# Mutating a minibinder against a FAS1 domain-containing protein

The target is a FAS1 domain-containing protein from the fabid plants, and the sequence used here may be a single domain of it.

Target sequence: MGLQHLFMILFLFGFAKSQPTIHPFNHTDLQAAIGDMRARSFYGFAMLLQMLNGTSQPSRELTYLMPGDRELSASAMSADEIEDFLLSHAILMPLYFNDLSHFPTGTLVPSGMDSRMIRIHNRGRGDYFVNNAQIVSVNVCLNSVIKCHGVDAIIEYD

Starting binder, 65 residues: METEEERQKRIGNKLFWKLLTDVADMTRKGIPKSVIARYIDEERGKFPPMKHKYVRRAREAMLAL

Here is the predicted structure of the unmutated complex.
């Protein structure tokens, strides 16, 4: 028991250069976004983020695109895929909803999934799509560097 | 066409997502955490043992919220 704690303590003190992961946000930023998601009834998505507790997420500002709880409960996605699911529902840019008006329709932006892109479509009258999914709840996260919007479907690539 | 193995995986995944959304809904309704934890513990038996780590992580996330 105590010997393992000594190794962990020595590990932390002896080699900051060997930190194994890049953590995307501090705890306060993540919890603020989770709080905003819950306040707007995105309980399932908030729960997924809480389960990861910041691990395996990008280490930069980003925008989450959140299917609603109904869409999540109907999903065939496995628990083994939660990390990839969250990465596939992230744009690697901090985007308020109004920022989307500055992109020509069809613009490709980087997703949280390595080498995969999200296509932003403007169908007029403020109807914006990210791949197959329409943005239907805008600017849900207001108290964090993490931006987030609700979408009406799970995002599909290709 | 979906194979039988893929169908069983899909059904199990749907069960897990339902667990998550039910827990989130119970939390929103103010159901005591001890009652929700007992619910999660009872639902764990519906999952194969290899999935129990995800049920445990959901339990931990619920307690942290």
């Amino acid at each position: 028991m105590g010997l393992q704690h000594l190794f962990m303590i020595l590990f932390l003190f002896g080699f900051a250069k060997s930190q194994p992961t890049i953590h995307p946000f501090n705890h306060t930023d993540l919890q603020a976004a989770i709080g905003d998601m819950r306040a707007r009834s995105f309980y399932g998505f908030a729960m997924l983020l809480q389960m990861l507790n910041g691990t395996s997420q990008p280490s930069r500002e980003l925008t989450y695109l959140m299917p609603g709880d109904r869409e999540l409960s109907a999903s065939a996605m496995s628990a083994d895929e939660i990390e990839d699911f969250l990465l596939s529902h992230a744009i690697l840019m901090p985007l308020y909803f109004n920022d989307l008006s500055h992109f020509p329709t069809g613009t490709l932006v980087p997703s949280g999934m390595d080498s995969r892109m999200i296509r932003i479509h403007n169908r007029g009258r403020g109807d914006y799509f990210v791949n197959n999914a329409q943005i239907v709840s805008v600017n849900v996260c207001l108290n964090s560097v993490i931006k987030c919007h609700g979408v009406d479907a799970i995002i599909e690539y290709d | 066409m979906e194979t039988e193995e893929e169908r069983q995986k899909r059904i199990g995944n749907k069960l897990f997502w339902k667990l998550l959304t039910d827990v989130a809904d119970m939390t929103r309704k103010g159901i005591p955490k001890s009652v929700i934890a007992r619910y999660i513990d009872e639902e764990r038996g519906k999952f194969p043992p290899m999935k129990h780590k995800y049920v445990r992580r959901a339990r931990e996330a619920m307690l942290a919220l």

The site centres on a helical stretch of the target bearing Y43, M47, L48, Q50 and M51, a largely hydrophobic surface. Nearby, target L72 and S73 lead into a loop rich in serine and alanine. The binder meets this site with helix 1, helix 3 and its last residue, L65.

All structures and outcomes here are computed predictions, and real binding may differ. Mutations always refer to the binder, and each trial is built on and compared with the best design so far.

1. R28T + M62W lowers predicted affinity. Binder R28, in helix 1, hydrogen-bonds to target Y43 and packs against it, while M62, in helix 3, only grazes target M47. The variant has no reliable pose. Threonine may be too short to reach the tyrosine, or tryptophan too bulky, but the two effects cannot be separated.

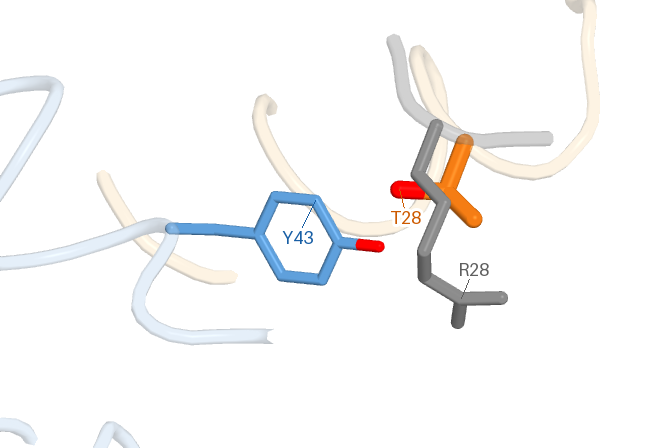
R28T laid onto the earlier pose near target Y43, with the old side chain gray, the new one orange and target residues blue. Here and below, any dashes link polar atoms that lie close in one sampled model; only those that persist from model to model count as bonds in the text.

2. With A58K, predicted affinity falls sharply. Binder A58, in helix 3, rests against target M51, and the lysine variant cannot be placed with confidence. A likely reason is the cost of taking a charged group out of water and setting it against a nonpolar surface.

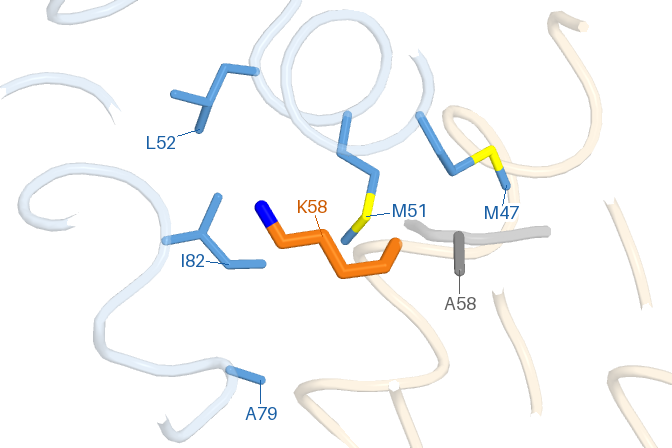
A58K laid onto the earlier pose, with target M47, M51, L52, A79 and I82.

3. T21V leaves predicted affinity about the same and is not kept. Binder T21, in helix 1, lies just within reach of target D69 and S73. Valine, which has a methyl in place of the hydroxyl, packs against S73, but binder W17 loses its own contact with that serine. The two changes may cancel.

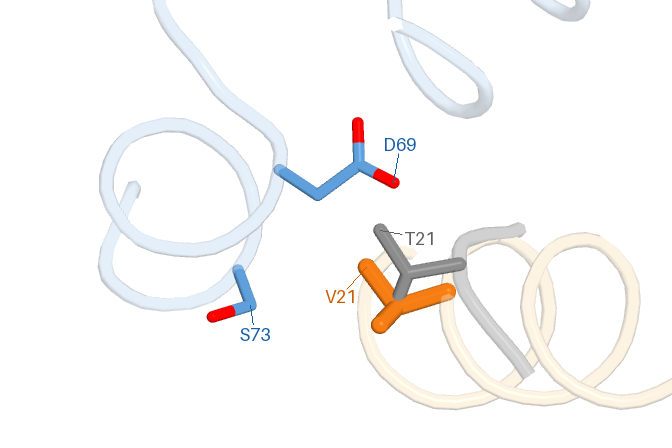
T21V beside target D69 and S73.

4. N13Q makes little difference to predicted affinity, so N13 stays. At this helix 1 position, either amide hydrogen-bonds to the backbone of target A76 and lies against target A76, M77 and S78. The loop seems to accommodate the extra methylene, with only minor contact changes elsewhere.

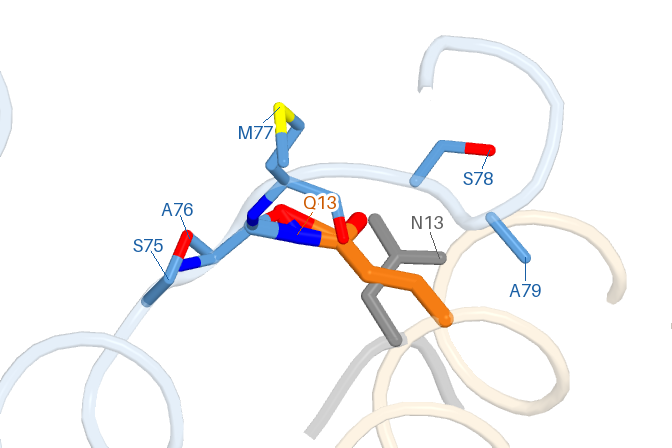
N13Q with target residues S75 through A79.

5. Predicted affinity drops steeply with L20K + M62E. Binder L20, in helix 1, sits against target M47, L48 and M51, and binder M62 is at the fringe of the same patch. No dependable pose emerges. Both mutations bring charge to a hydrophobic surface, and although L20 has more packing to lose, either could be responsible.

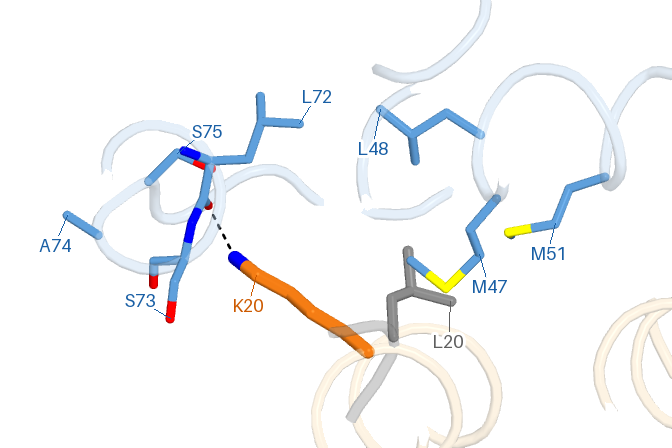
L20K with target M47, L48, M51 and L72 through S75.

6. A61K brings a large fall in predicted affinity. Binder A61, in helix 3, tucks its methyl against target M47, Q50 and M51. The variant's placement is uncertain, but there may simply be too little room here for a long side chain.

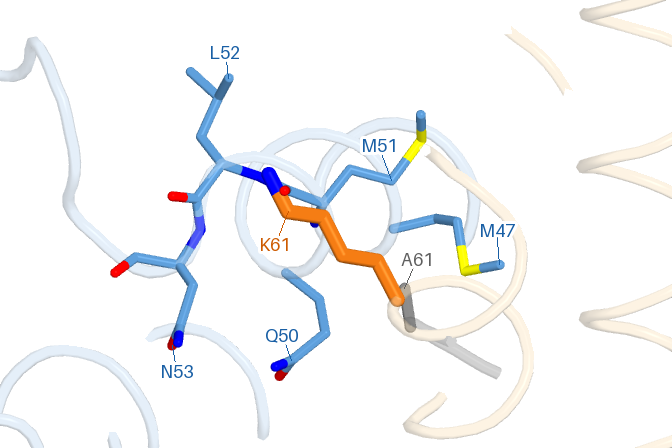
A61K laid onto the earlier pose, with target M47 and Q50 through N53.

7. For L20Y + R57L, predicted affinity is far lower. Binder L20 packs into the hydrophobic patch, whereas R57, in helix 3, only brushes target M51 and L52. Tyrosine's rigid ring and hydroxyl may fit poorly where leucine sits, though with two mutations and no trustworthy pose, the cause remains open.

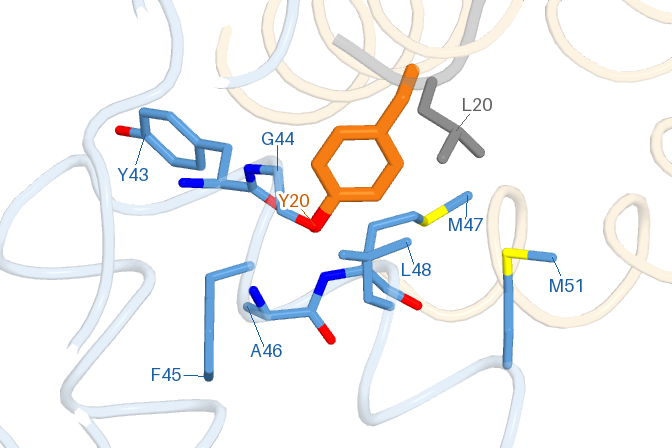
L20Y laid onto the earlier pose, with target Y43 through L48 and M51.

8. K9R + A61L sends predicted affinity far down. Binder K9, in helix 1, makes only glancing contact with target S78 and E81, and arginine preserves its charge. Suspicion therefore falls on A61L, which may crowd target M47, Q50 and M51 despite being nonpolar. There is no reliable pose to confirm this.

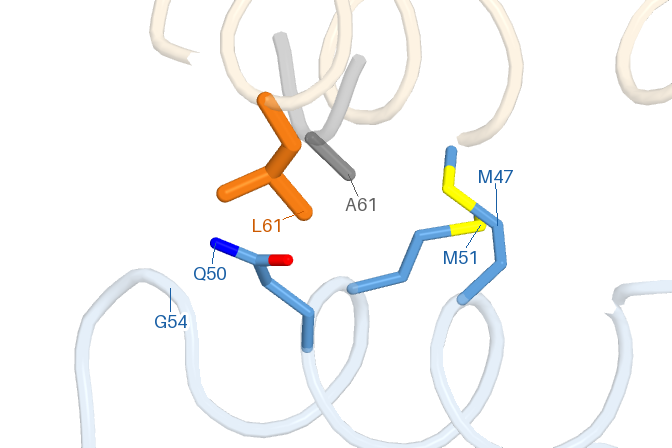
A61L with target M47, Q50, M51 and G54.

9. With W17R + T27L, predicted affinity rises sharply, and both helix 1 mutations are carried forward. Binder W17 packs against target L48, L72, S73, S75 and M77 and hydrogen-bonds to the M77 backbone. Arginine instead bonds to the backbone of target S75 and touches A76. Binder T27 hardly reaches target R38, whereas leucine packs against target Y43 and M47, plausibly extending the hydrophobic interface. The pose also shifts: binder F16 meets target S78, binder M62 meets target M47, and the backbone of binder L65 bonds to target R38, while binder N13 lets go of target A76 and M77. Neither mutation can be credited alone.

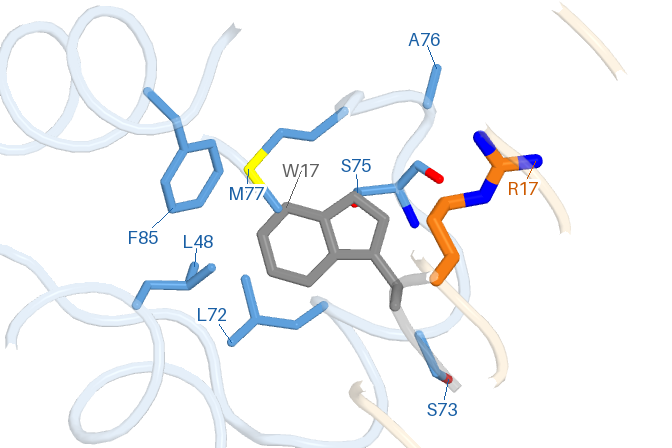
W17R with target L48, L72, S73, S75, A76, M77 and F85.

10. M62F greatly lowers predicted affinity. Phenylalanine still packs against target M47, but binder L27 and A61 both lose their contacts with it. A rigid ring may displace neighbours that flexible methionine accommodates. New contacts elsewhere, including binder F16 with target L48, apparently do not compensate.

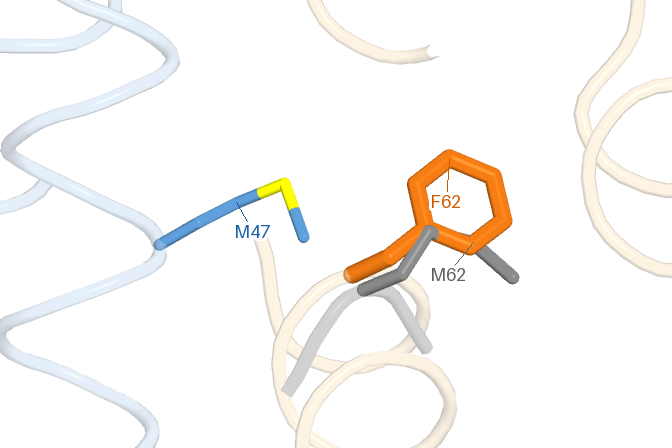
M62F beside target M47.

11. Predicted affinity falls a long way with L65F. The binder's terminal leucine packs against target R38, A46, M47 and Q50. Phenylalanine trades Q50 for target Y43 and keeps the backbone hydrogen bond to R38. Binder A64 also loses target Q50, while binder K51 gains a salt bridge to target D80. These exchanges do not readily explain so large a fall.

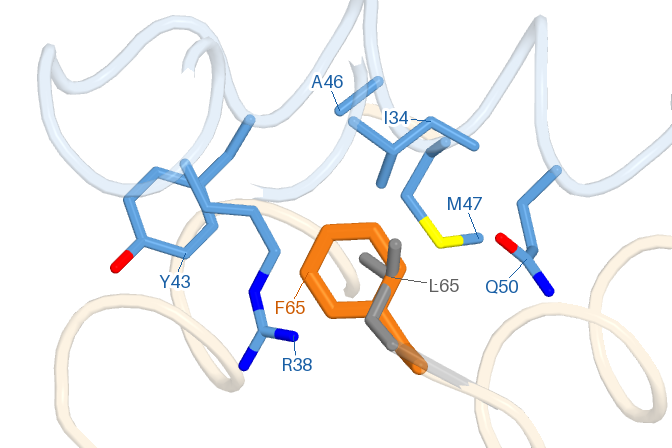
L65F with target I34, R38, Y43, A46, M47 and Q50.

12. A58L raises predicted affinity and joins the best design so far. Alanine reaches only target M51, while leucine spans M47 and M51. Given the result with lysine in trial 2, the position seems to welcome a larger side chain if it is nonpolar. Among other adjustments, binder R17 gains a hydrogen bond to the backbone of target M77, binder A24 meets target D69, and binder A61 loses target M51.

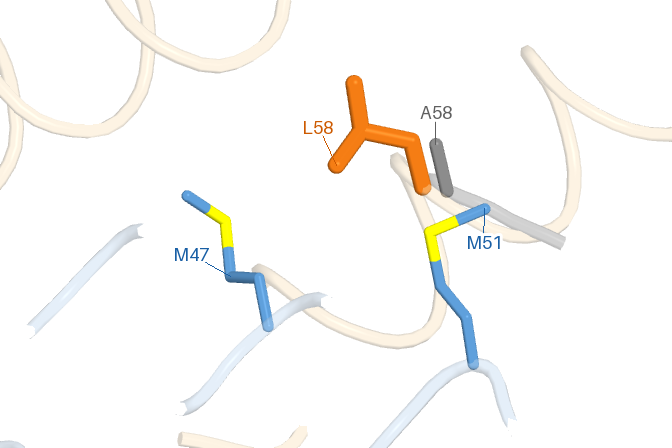
A58L with target M47 and M51.

13. After R17L, predicted affinity holds roughly steady, and arginine is retained. Binder R17 hydrogen-bonds to the backbones of target S75 and M77 and packs along S75, A76 and M77, while leucine keeps only packing with S75. The bonds may add little net benefit, since polar groups must give up water to form them.

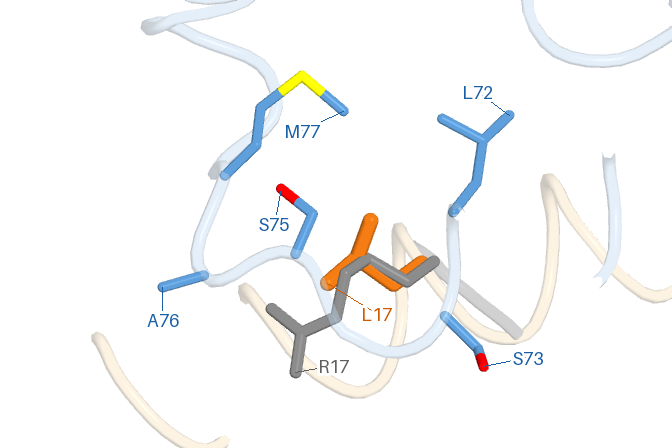
R17L with target L72, S73, S75, A76 and M77.

14. R28K + K29R leaves predicted affinity essentially unchanged, and neither is adopted. Lysine at binder position 28 packs against target Y43 as arginine does, and its helix 1 neighbour at 29 has no steady target contact in either form. Both swaps preserve a long, positively charged side chain, which fits the neutral result.

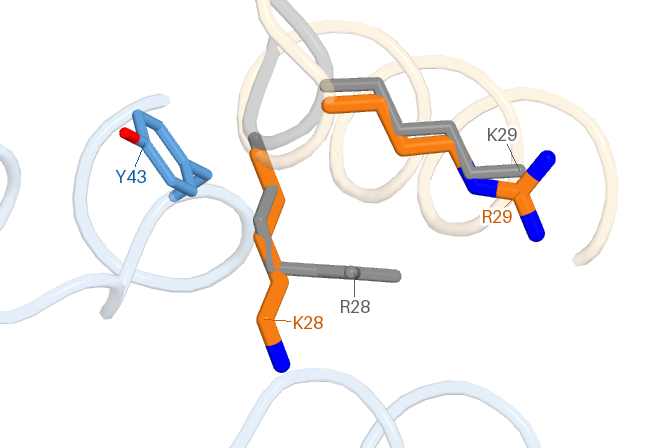
R28K + K29R near target Y43.

15. A61Y causes a steep fall in predicted affinity. Binder A61 now lies against target M47 and Q50, and with tyrosine the complex cannot be modelled confidently. An uncharged ring fares as poorly as lysine, which points to size as the shared problem.

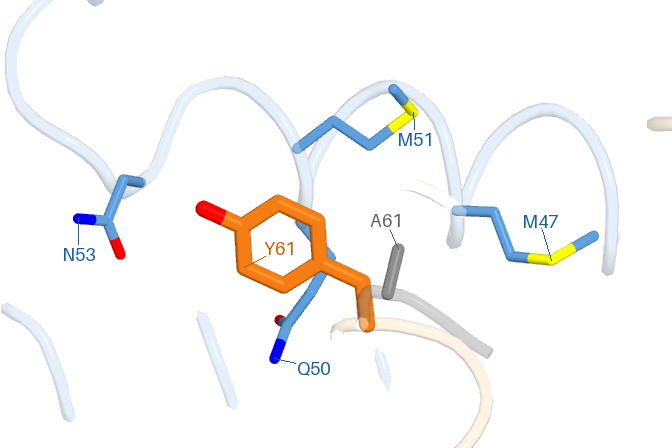
A61Y with target M47, Q50, M51 and N53.

16. With A24Q + A61F, predicted affinity is much lower. Binder A24, in helix 1, packs against target Y43 and D69, and binder A61 against target M47 and Q50. Enlarging both leaves no convincing pose. Crowding at 61 would match the earlier trials, so this says little about glutamine at 24.

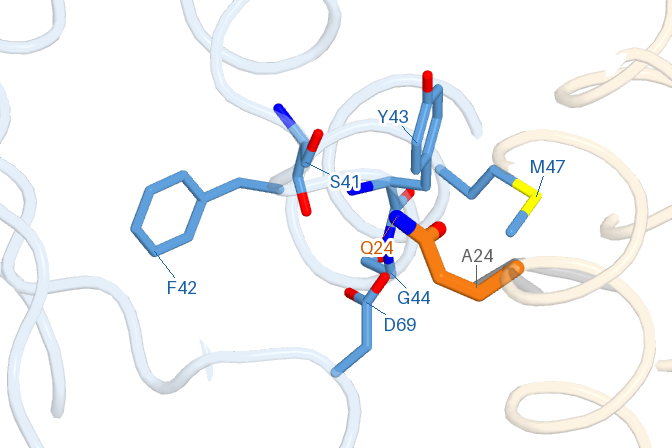
A24Q laid onto the earlier pose, with target S41 through G44, M47 and D69.

17. Predicted affinity rises with T21G, which is kept. Binder T21 by now packs against target L72 and S73, whereas glycine scarcely contacts S73. The gains appear elsewhere: binder N13 hydrogen-bonds to target S78 and the A79 backbone, and binder R17 packs against target S73, although binder A24 loses target Y43. Removing the side chain may let helix 1 settle against the loop, outweighing glycine's usual cost in a helix.

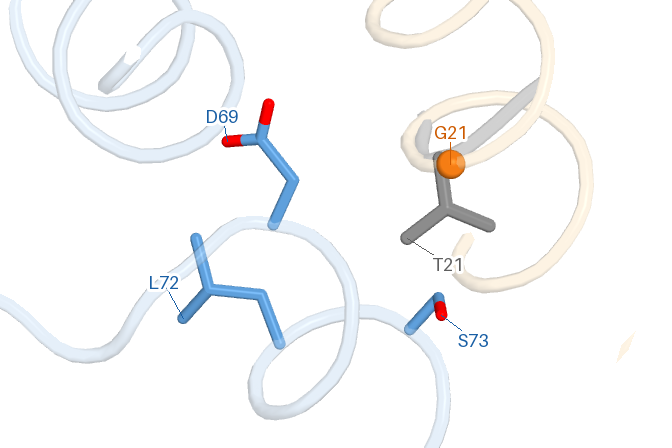
T21G with target D69, L72 and S73.

18. L65F, now in a design carrying L58 and G21, lowers predicted affinity sharply. Leucine touches target A46 and M47, and phenylalanine adds target I34, R38, Y43 and Q50. However, binder V23 and L27 lose target M47, and binder L20 loses target G44. The ring may gain contacts at its neighbours' expense, though different contacts are lost than in trial 11.

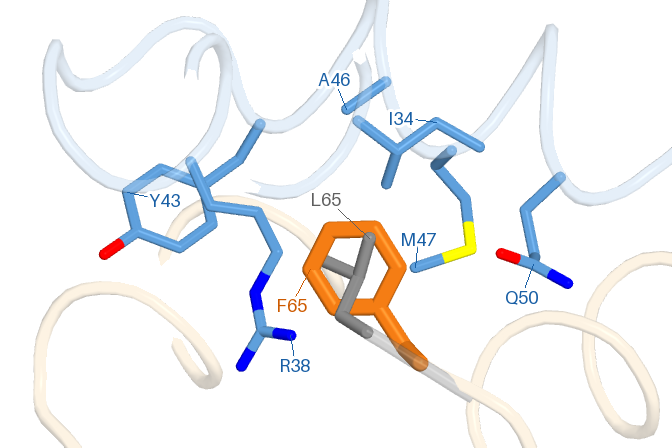
L65F among target I34, R38, Y43, A46, M47 and Q50.

19. G21N reduces predicted affinity, so glycine stays. Asparagine packs against target S73, but binder R17 loses that contact, and binder N13 loses its hydrogen bonds to target S78 and A79. These are the very contacts that arrive with glycine, supporting the idea that a side chain here holds helix 1 away from the loop.

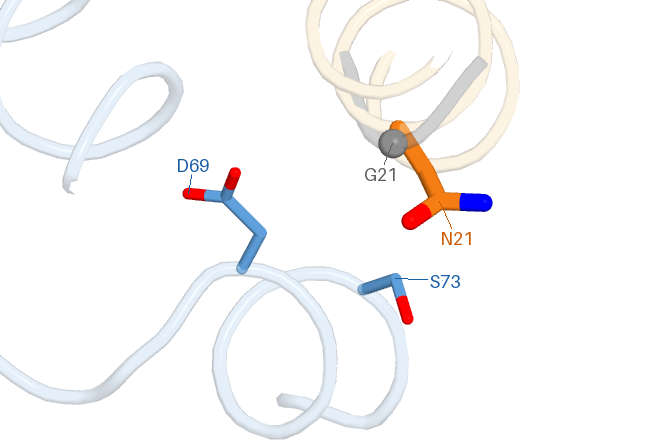
G21N beside target D69 and S73.

The best design overall carries W17R + T21G + T27L + A58L. Its predicted affinity is far above that of the start, and its interface is modelled with confidence.

Final sequence: METEEERQKRIGNKLFRKLLGDVADMLRKGIPKSVIARYIDEERGKFPPMKHKYVRRLREAMLAL

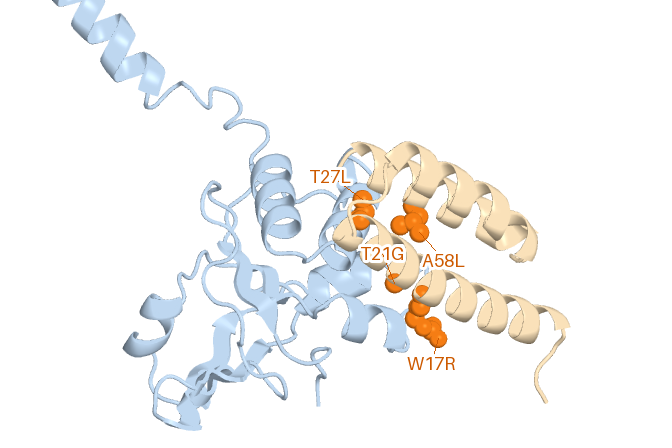
The whole final complex, with the target pale blue, the binder pale orange and the side chains that differ from the start as orange spheres.

Against this target, the predictions favor nonpolar side chains of moderate size over target Y43, M47, L48 and M51. Binder L20, L27, L58, M62 and L65 supply them, joined by V23 and the ring of F16. The benefit of L58 is seen on its own, whereas L27 is only introduced together with R17. Two binder positions do best when small: alanine at 61, against the target's helix, and glycine at 21, near target S73.

Polar contacts surround this core in the model. Binder N13 and R17 hydrogen-bond to the target's loop, though glutamine at 13 and leucine at 17 do about as well where tried. Binder R28 lies against target Y43, a role lysine can also fill, and forms a salt bridge with target D69. Binder K9 and K51 pair with target D80, but no trial isolates the value of these bridges.

The predictions disfavor charge against the hydrophobic patch, larger residues at 61, and phenylalanine at 62 or 65. They favor side chains that cover the patch while leaving their neighbours room to reach it too.